# Minibinder design against a Streptacidiphilus PRC-barrel domain-containing protein

Target sequence: MSGTPSPPARWLFHYELEEFPGLGSLTTYTVQAEDGRLGTILRTVDAPGTGLLMVNTGPWIFGRLLAVPAGLITEVDRDAGTVRVAATKRHLRRAPDYRADTPEAFADYRTKTADYFGPLGVTQRLTP

Starting binder sequence: SERIESAWVDVGVADGEAYIDVNYIVEDGELRRFRFVVPASEYSDEALKELAKRLLREVVERAR

Predicted structure:
Amino acid sequence: MSGTPSPPARWLFHYELEEFPGLGSLTTYTVQAEDGRLGTILRTVDAPGTGLLMVNTGPWIFGRLLAVPAGLITEVDRDAGTVRVAATKRHLRRAPDYRADTPEAFADYRTKTADYFGPLGVTQRLTP
Amino acid sequence: SERIESAWVDVGVADGEAYIDVNYIVEDGELRRFRFVVPASEYSDEALKELAKRLLREVVERAR
Repeated sequence: MSGTPSPPARWLFHYELEEFPGLGSLTTYTVQAEDGRLGTILRTVDAPGTGLLMVNTGPWIFGRLLAVPAGLITEVDRDAGTVRVAATKRHLRRAPDYRADTPEAFADYRTKTADYFGPLGVTQRLTP
Repeated sequence: SERIESAWVDVGVADGEAYIDVNYIVEDGELRRFRFVVPASEYSDEALKELAKRLLREVVERAR
């Protein structure tokens, strides 16, 4: 008896309107995971099929960078300078490491990460 | 109407469904997210990208 595995989730497209700053507007915000502060957004990645927050989790330049899919964002608070995400720190730390040194490495990263988090962190349903 | 500071769309595919998340942040910092779900078998990748772009512009226009 054998079954065909379900096709893995895949991140198909990420697009930002040029007249607005896009995800980059969140640079310097603090990320709050479900169980506390994760770190500070140093930069964002706007690459085909993905939108990521690159979060420095350490106190200094030696801190570990974690890639957090933008689809996990649940709340932004401008006054506090914070972004809340729908995951625990452990869940985020166990995700595949961000790799973009070659197109093949990035494609592998996207496949594993989409499989890990699901399509765009789709634990929420939003009205049209 | 609200002033929009950032707007983007993401498309993901899983389990035969295409998920299109339209996102925007207003000047107060509040995030708004709208998710559209369509059968993946009915759209090519190119059609999904075009649909996503259209939905993004329509949502942004409606918010203004």

All structures and binding outcomes here are computed predictions, not measurements.

## Strands 2 and 3 and the helix

The first step is I25Y, on binder strand 2, where Ile25 rests against target Leu26. It ranks worse than the starting design. The tyrosine hydrogen-bonds to target Ser25 and reaches Val76 and Arg78, but gives up Leu26, while binder Val13 loses its packing on target Arg10. The larger ring may fit less well here.

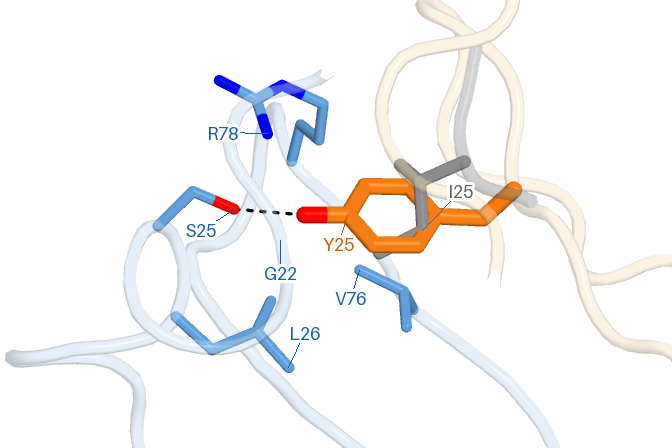
I25Y near target Ser25, Leu26, Val76 and Arg78, with the old side chain gray, the new one orange and target residues blue. Throughout, dashed lines are the polar contacts of just the one model drawn; a bond that most other predictions lack is treated as absent in the text.

Next come G29Y and L56W. Binder Gly29, on strand 3, only grazes target Val76, Asp77 and Arg78, and Leu56, on the helix, packs against target Tyr15 and Leu17. Predicted binding is weaker. The complex cannot be modelled with confidence, and either large ring could be crowding the interface.

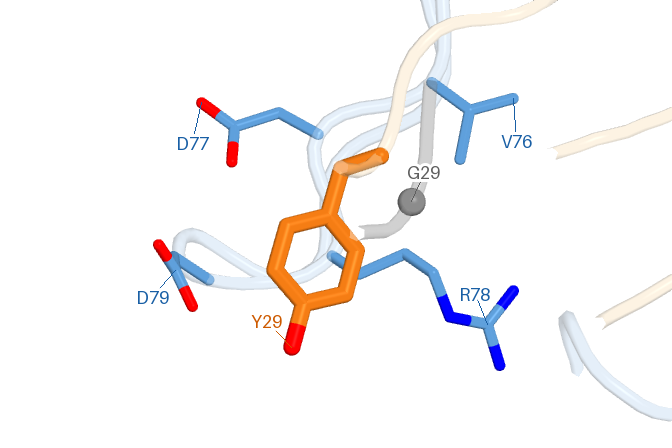
G29Y beside target Val76, Asp77 and Arg78.

D45L and K53V both alter the helix, where Asp45 forms a salt bridge with target Arg10 and touches Leu12, and Lys53 lies across target Phe13 and Tyr15. The pair is predicted to be deleterious. No reliable binding mode emerges, though leucine cannot keep the salt bridge and valine has less reach than lysine.

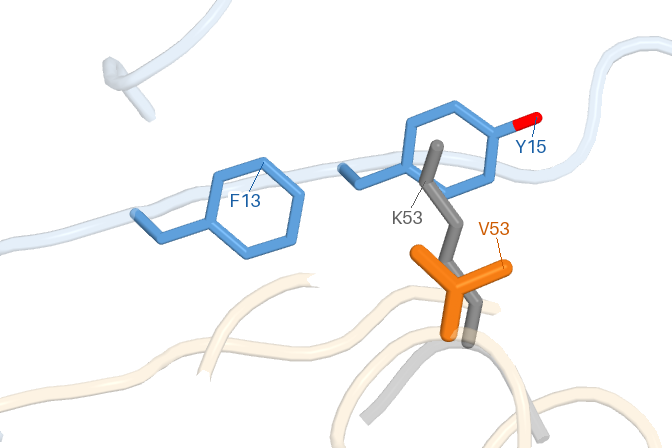
K53V beside target Phe13 and Tyr15.

R33N replaces a strand 3 arginine that hydrogen-bonds to the backbone of target Gly71 and Ile73. This single mutation gives a far poorer predicted binder. Its placement is uncertain, but asparagine is probably too short to reach the same backbone groups.

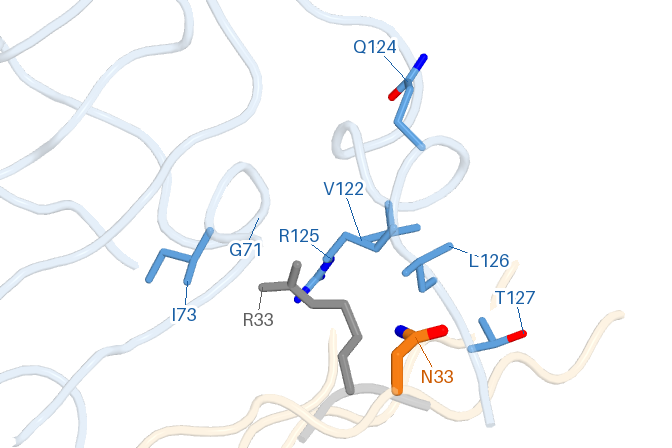
R33N with target Gly71, Ile73 and Val122.

## Strand 1 and its neighbors

V9I, I25R and F34W are tried together. Val9, on binder strand 1, pairs backbone to backbone with target Tyr15 and packs against it, Ile25 touches target Leu26, and Phe34, on strand 3, has no lasting target contact. The variant ranks far worse. With no dependable model of the complex, the loss cannot be assigned to any one mutation.

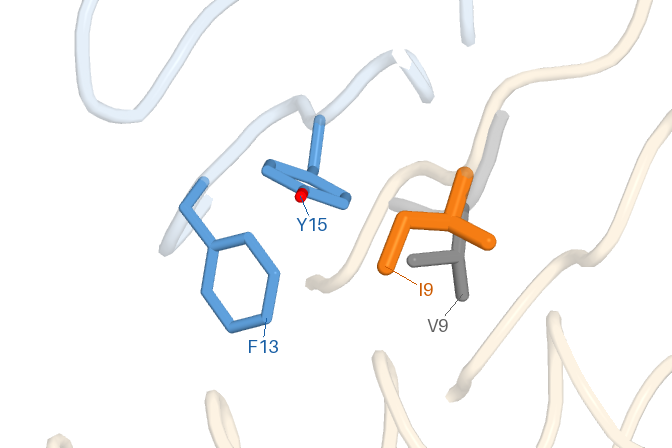
V9I beside target Phe13 and Tyr15.

S6Y changes a strand 1 serine that hydrogen-bonds to target Ser25 and the Gly22 backbone. Predicted binding is stronger, and this variant becomes the running best. Tyr6 retains a hydrogen bond to Ser25 while covering target Pro21, Gly22 and Leu26, and binder Gly29 gains a backbone hydrogen bond with target Val76. Tyrosine probably suits the site because it adds nonpolar contact and still offers a hydroxyl.

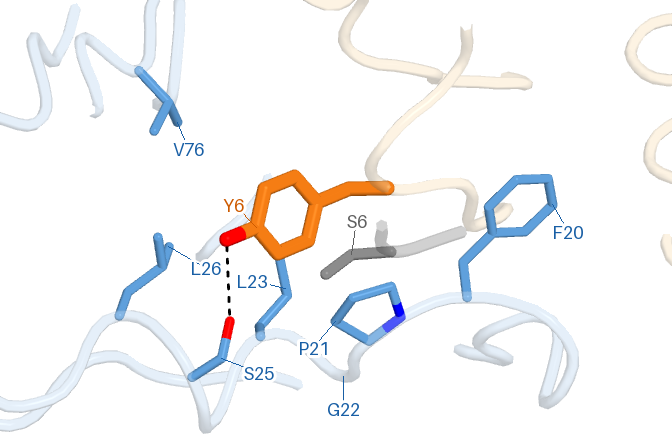
S6Y among target Pro21, Gly22, Ser25 and Leu26.

The next step combines A14K, L31F and L56M. Ala14, on strand 1, touches target Ala9 and Pro119. Leu31, on strand 3, touches target Ile73 and Thr74, and Leu56 meets target Tyr15 and Leu17. The combination is predicted to be very damaging. Crowding by lysine or phenylalanine is plausible, but the modelled complex is too uncertain to show it.

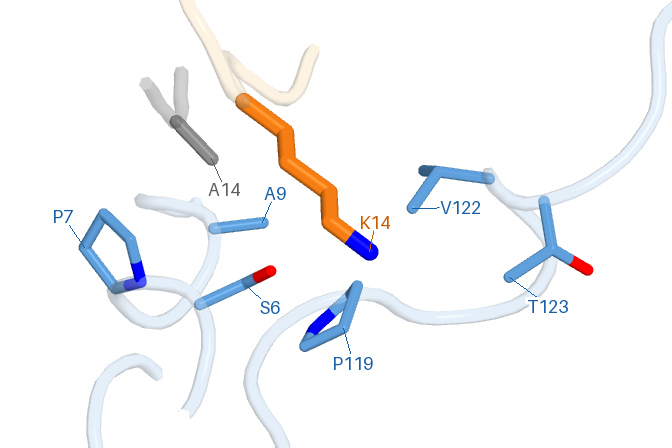
A14K near target Ala9 and Pro119.

V11Y is paired with L56V. Val11, on strand 1, makes both backbone hydrogen bonds and packing contacts with target Leu12 and Phe13, while Leu56 still sits on target Tyr15 and Leu17. Predicted binding is much weaker. The binder finds no convincing position; a bulky tyrosine might disturb the strand pairing, although the smaller residue at 56 could also contribute.

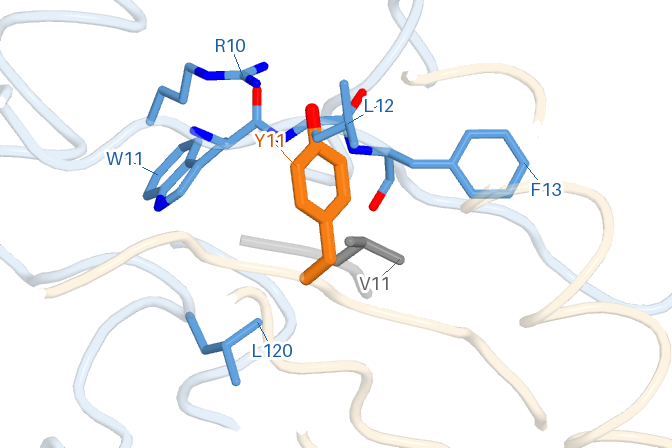
V11Y laid onto the earlier design's pose, near target Leu12 and Phe13.

E5Y replaces a strand 1 glutamate that packs against target Arg78 and forms a salt bridge with it. The result ranks far below the running best. There is no trustworthy model to explain why, so the lost charge and the added bulk both remain possible causes.

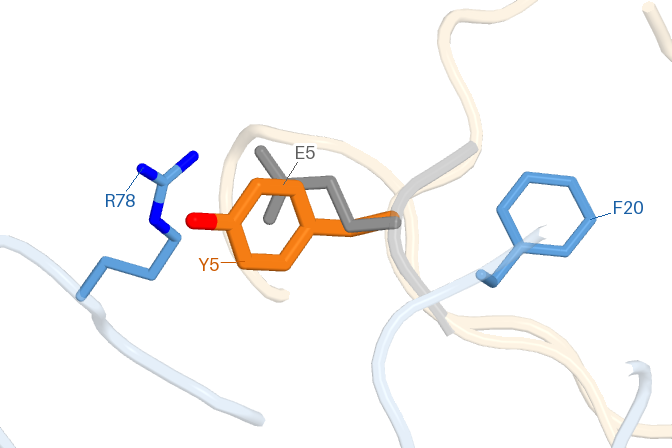
E5Y laid onto the earlier design's pose, near target Phe20 and Arg78.

## Strand 3 beside target Ile73 and Thr74

L31I rearranges the branching of binder Leu31, which touches target Ile73 and Thr74. It is predicted to be neutral, and the running best stays. Ile31 gains a backbone hydrogen bond with Thr74 but no longer packs on Ile73, and binder Arg35 loses a hydrogen bond to the target Gln124 backbone. These changes may roughly cancel.

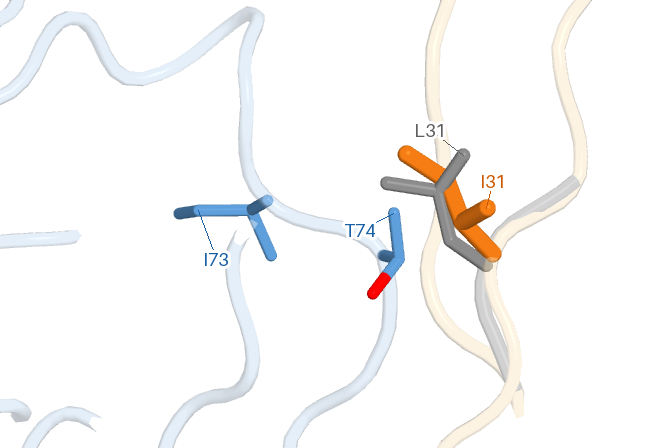
L31I beside target Ile73 and Thr74.

L31A shortens the same leucine, against target Ile73 and Thr74, to a methyl group. This is a better predicted binder and is carried forward. Ala31 makes the backbone hydrogen bond with Thr74, as isoleucine does, yet still touches both target residues. A small side chain probably lets the two backbones meet without sacrificing packing.

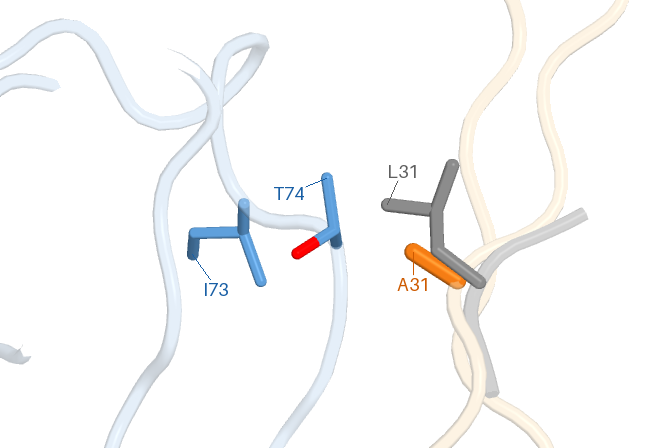
L31A beside target Ile73 and Thr74.

## Along strand 1, strand 2 and the helix

Y6F and A7V alter adjacent strand 1 residues. Tyr6 covers target Pro21, Gly22 and Leu26 and hydrogen-bonds to Ser25, while Ala7 pairs with the target Leu17 backbone and touches Leu17 and Phe20. Together they rank worse. Val7 keeps alanine's contacts, but Phe6 loses Ser25 and Gly22, and packing on target Leu120 also falls away. The missing hydroxyl is a likely contributor, though it is not tested alone.

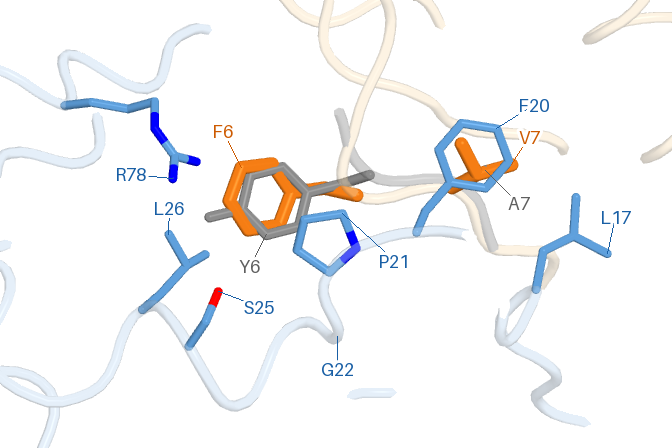
Y6F and A7V near target Leu17, Phe20, Pro21, Ser25 and Leu26.

G12F comes with F34Q. Gly12, on strand 1, barely brushes target Arg10, Trp11, Leu12 and Leu120, and Phe34 has no steady partner on the target. The pair is predicted to be advantageous, and both mutations join the running best. Binder Phe12 now meets target Ala9, Arg10, Trp11, Ala114, Gly118 and Pro119, and binder Arg33 and Arg35 gain hydrogen bonds to the target Leu120 backbone. Filling the space beside Trp11 plausibly helps, although Gln34, which makes no lasting target contact, could act through the binder's fold.

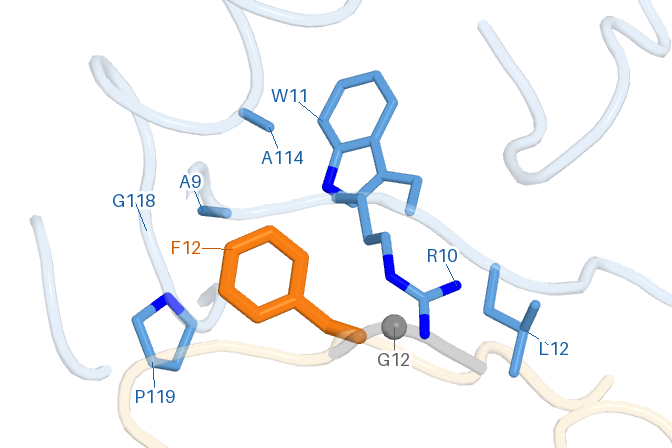
G12F among target Arg10, Trp11, Ala114, Gly118 and Pro119.

I4A, Y19E and K49I follow. Ile4, in a binder loop, touches target Phe20; Tyr19, on strand 2, rests on target Pro119; and Lys49, on the helix, lies over target Leu12 and Phe13. This is a much poorer predicted binder. Ala4 and Ile49 keep their partners, but Glu19 leaves Pro119, and binder Ala52 loses target Phe13. Reduced nonpolar packing may outweigh a new salt bridge between binder Glu17 and target Arg125.

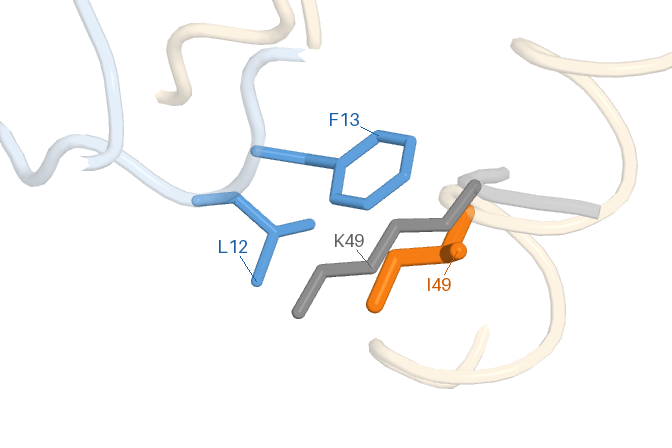
K49I beside target Leu12 and Phe13.

Y6D, D45Y and K49R change three contacts: Tyr6 with target Pro21, Gly22, Leu23, Ser25 and Leu26; Asp45 with target Arg10 and Leu12; and Lys49 with target Leu12 and Phe13. The set is predicted to be tolerated, with no clear gain, and is not kept. Asp6 forms a salt bridge with target Arg78 and a hydrogen bond to the Gly22 backbone, Tyr45 covers target Leu12 and Phe13, and Arg49 keeps Phe13. These may offset the loss of the Arg10 salt bridge and of binder Ala7's pairing with target Leu17.

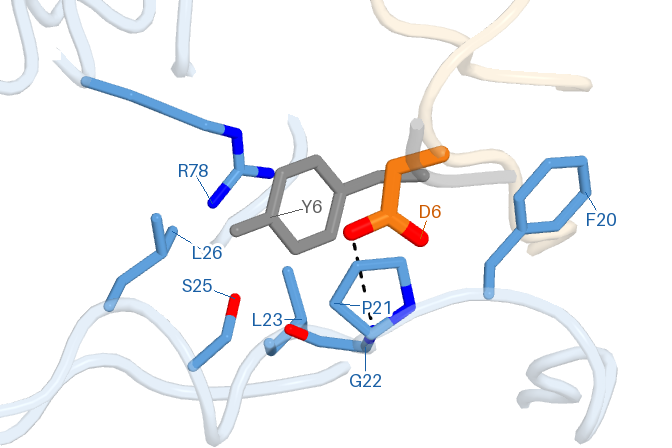
Y6D near target Gly22, Ser25, Leu26 and Arg78.

D10L, Y19W and L56Q form the next step. Asp10, on strand 1, hydrogen-bonds to target His14, Tyr19 touches target Pro119, and Leu56 packs on target Tyr15 and Leu17. Predicted binding is far weaker. Leu10 makes only glancing contacts, Trp19 stays on Pro119, and Gln56 trades packing on Tyr15 for a hydrogen bond to its backbone. Losing the His14 bond and putting a polar group on a nonpolar patch could both be costly.

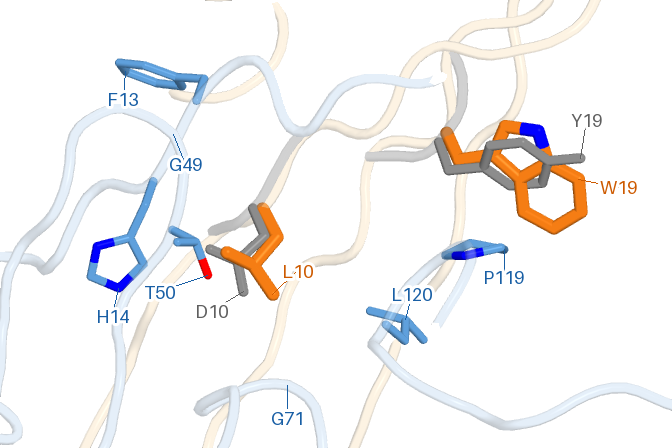
D10L and Y19W near target His14, Thr50, Pro119 and Leu120.

E5V, F12L and L56I are made together. Glu5 packs and forms a salt bridge with target Arg78, Phe12 occupies the site around target Trp11 and Pro119, and Leu56 covers target Tyr15 and Leu17. The variant ranks better and becomes the running best. Val5 still packs on Arg78, binder Leu12 keeps target Trp11, Gly118 and Pro119, and Ile56 keeps both partners. Binder Asp10 gains contact with target Thr50 and a hydrogen bond to the Gly51 backbone, which may help, but no single mutation can be credited. The Arg78 salt bridge appears dispensable here, so bulk may have been the problem with E5Y.

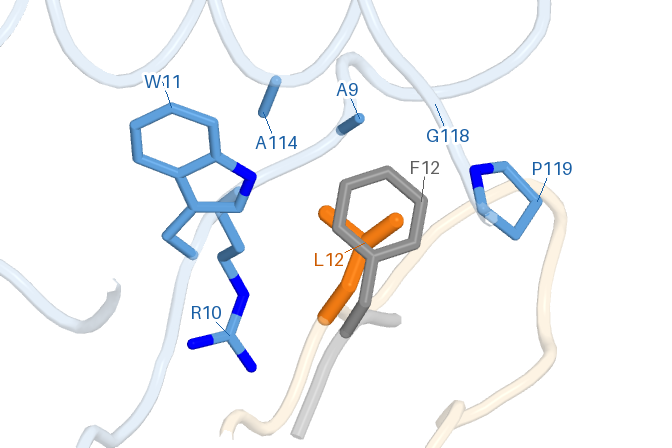
F12L beside target Trp11, Gly118 and Pro119.

## The overall best design

The best design carries E5V, S6Y, G12L, L31A, F34Q and L56I. It ranks far better than the start, and its interface is predicted with confidence.

Final binder sequence: SERIVYAWVDVLVADGEAYIDVNYIVEDGEARRQRFVVPASEYSDEALKELAKRLIREVVERAR

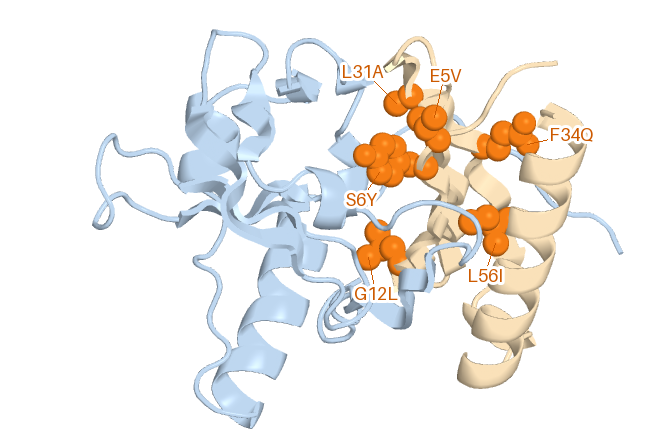
The whole final complex, with the target pale blue, the binder pale orange and side chains that differ from the start as orange spheres.

## What the target wants from a binder

The predictions favor a binder strand that pairs with the target backbone between Arg10 and Leu17, using compact residues at binder positions 7, 9, 11 and 13. On that strand they favor tyrosine at 6 for target Ser25 and Leu26, aspartate at 10 for target His14, and leucine or phenylalanine at 12 beside target Trp11 and Pro119, though the evidence for 10 and 12 comes from combined mutations.

On strand 3, the favored residues are alanine at 31, close to target Thr74, and a long arginine at 33 that reaches the target backbone. The best design's helix covers target Leu12, Phe13, Tyr15 and Leu17, with a branched nonpolar residue at 56.

The clearest things to avoid are asparagine at 33 and tyrosine at 5, followed by tyrosine at 25. Large rings at 11, 29, 31 and 56 are also suspect, but each is tried only alongside other mutations.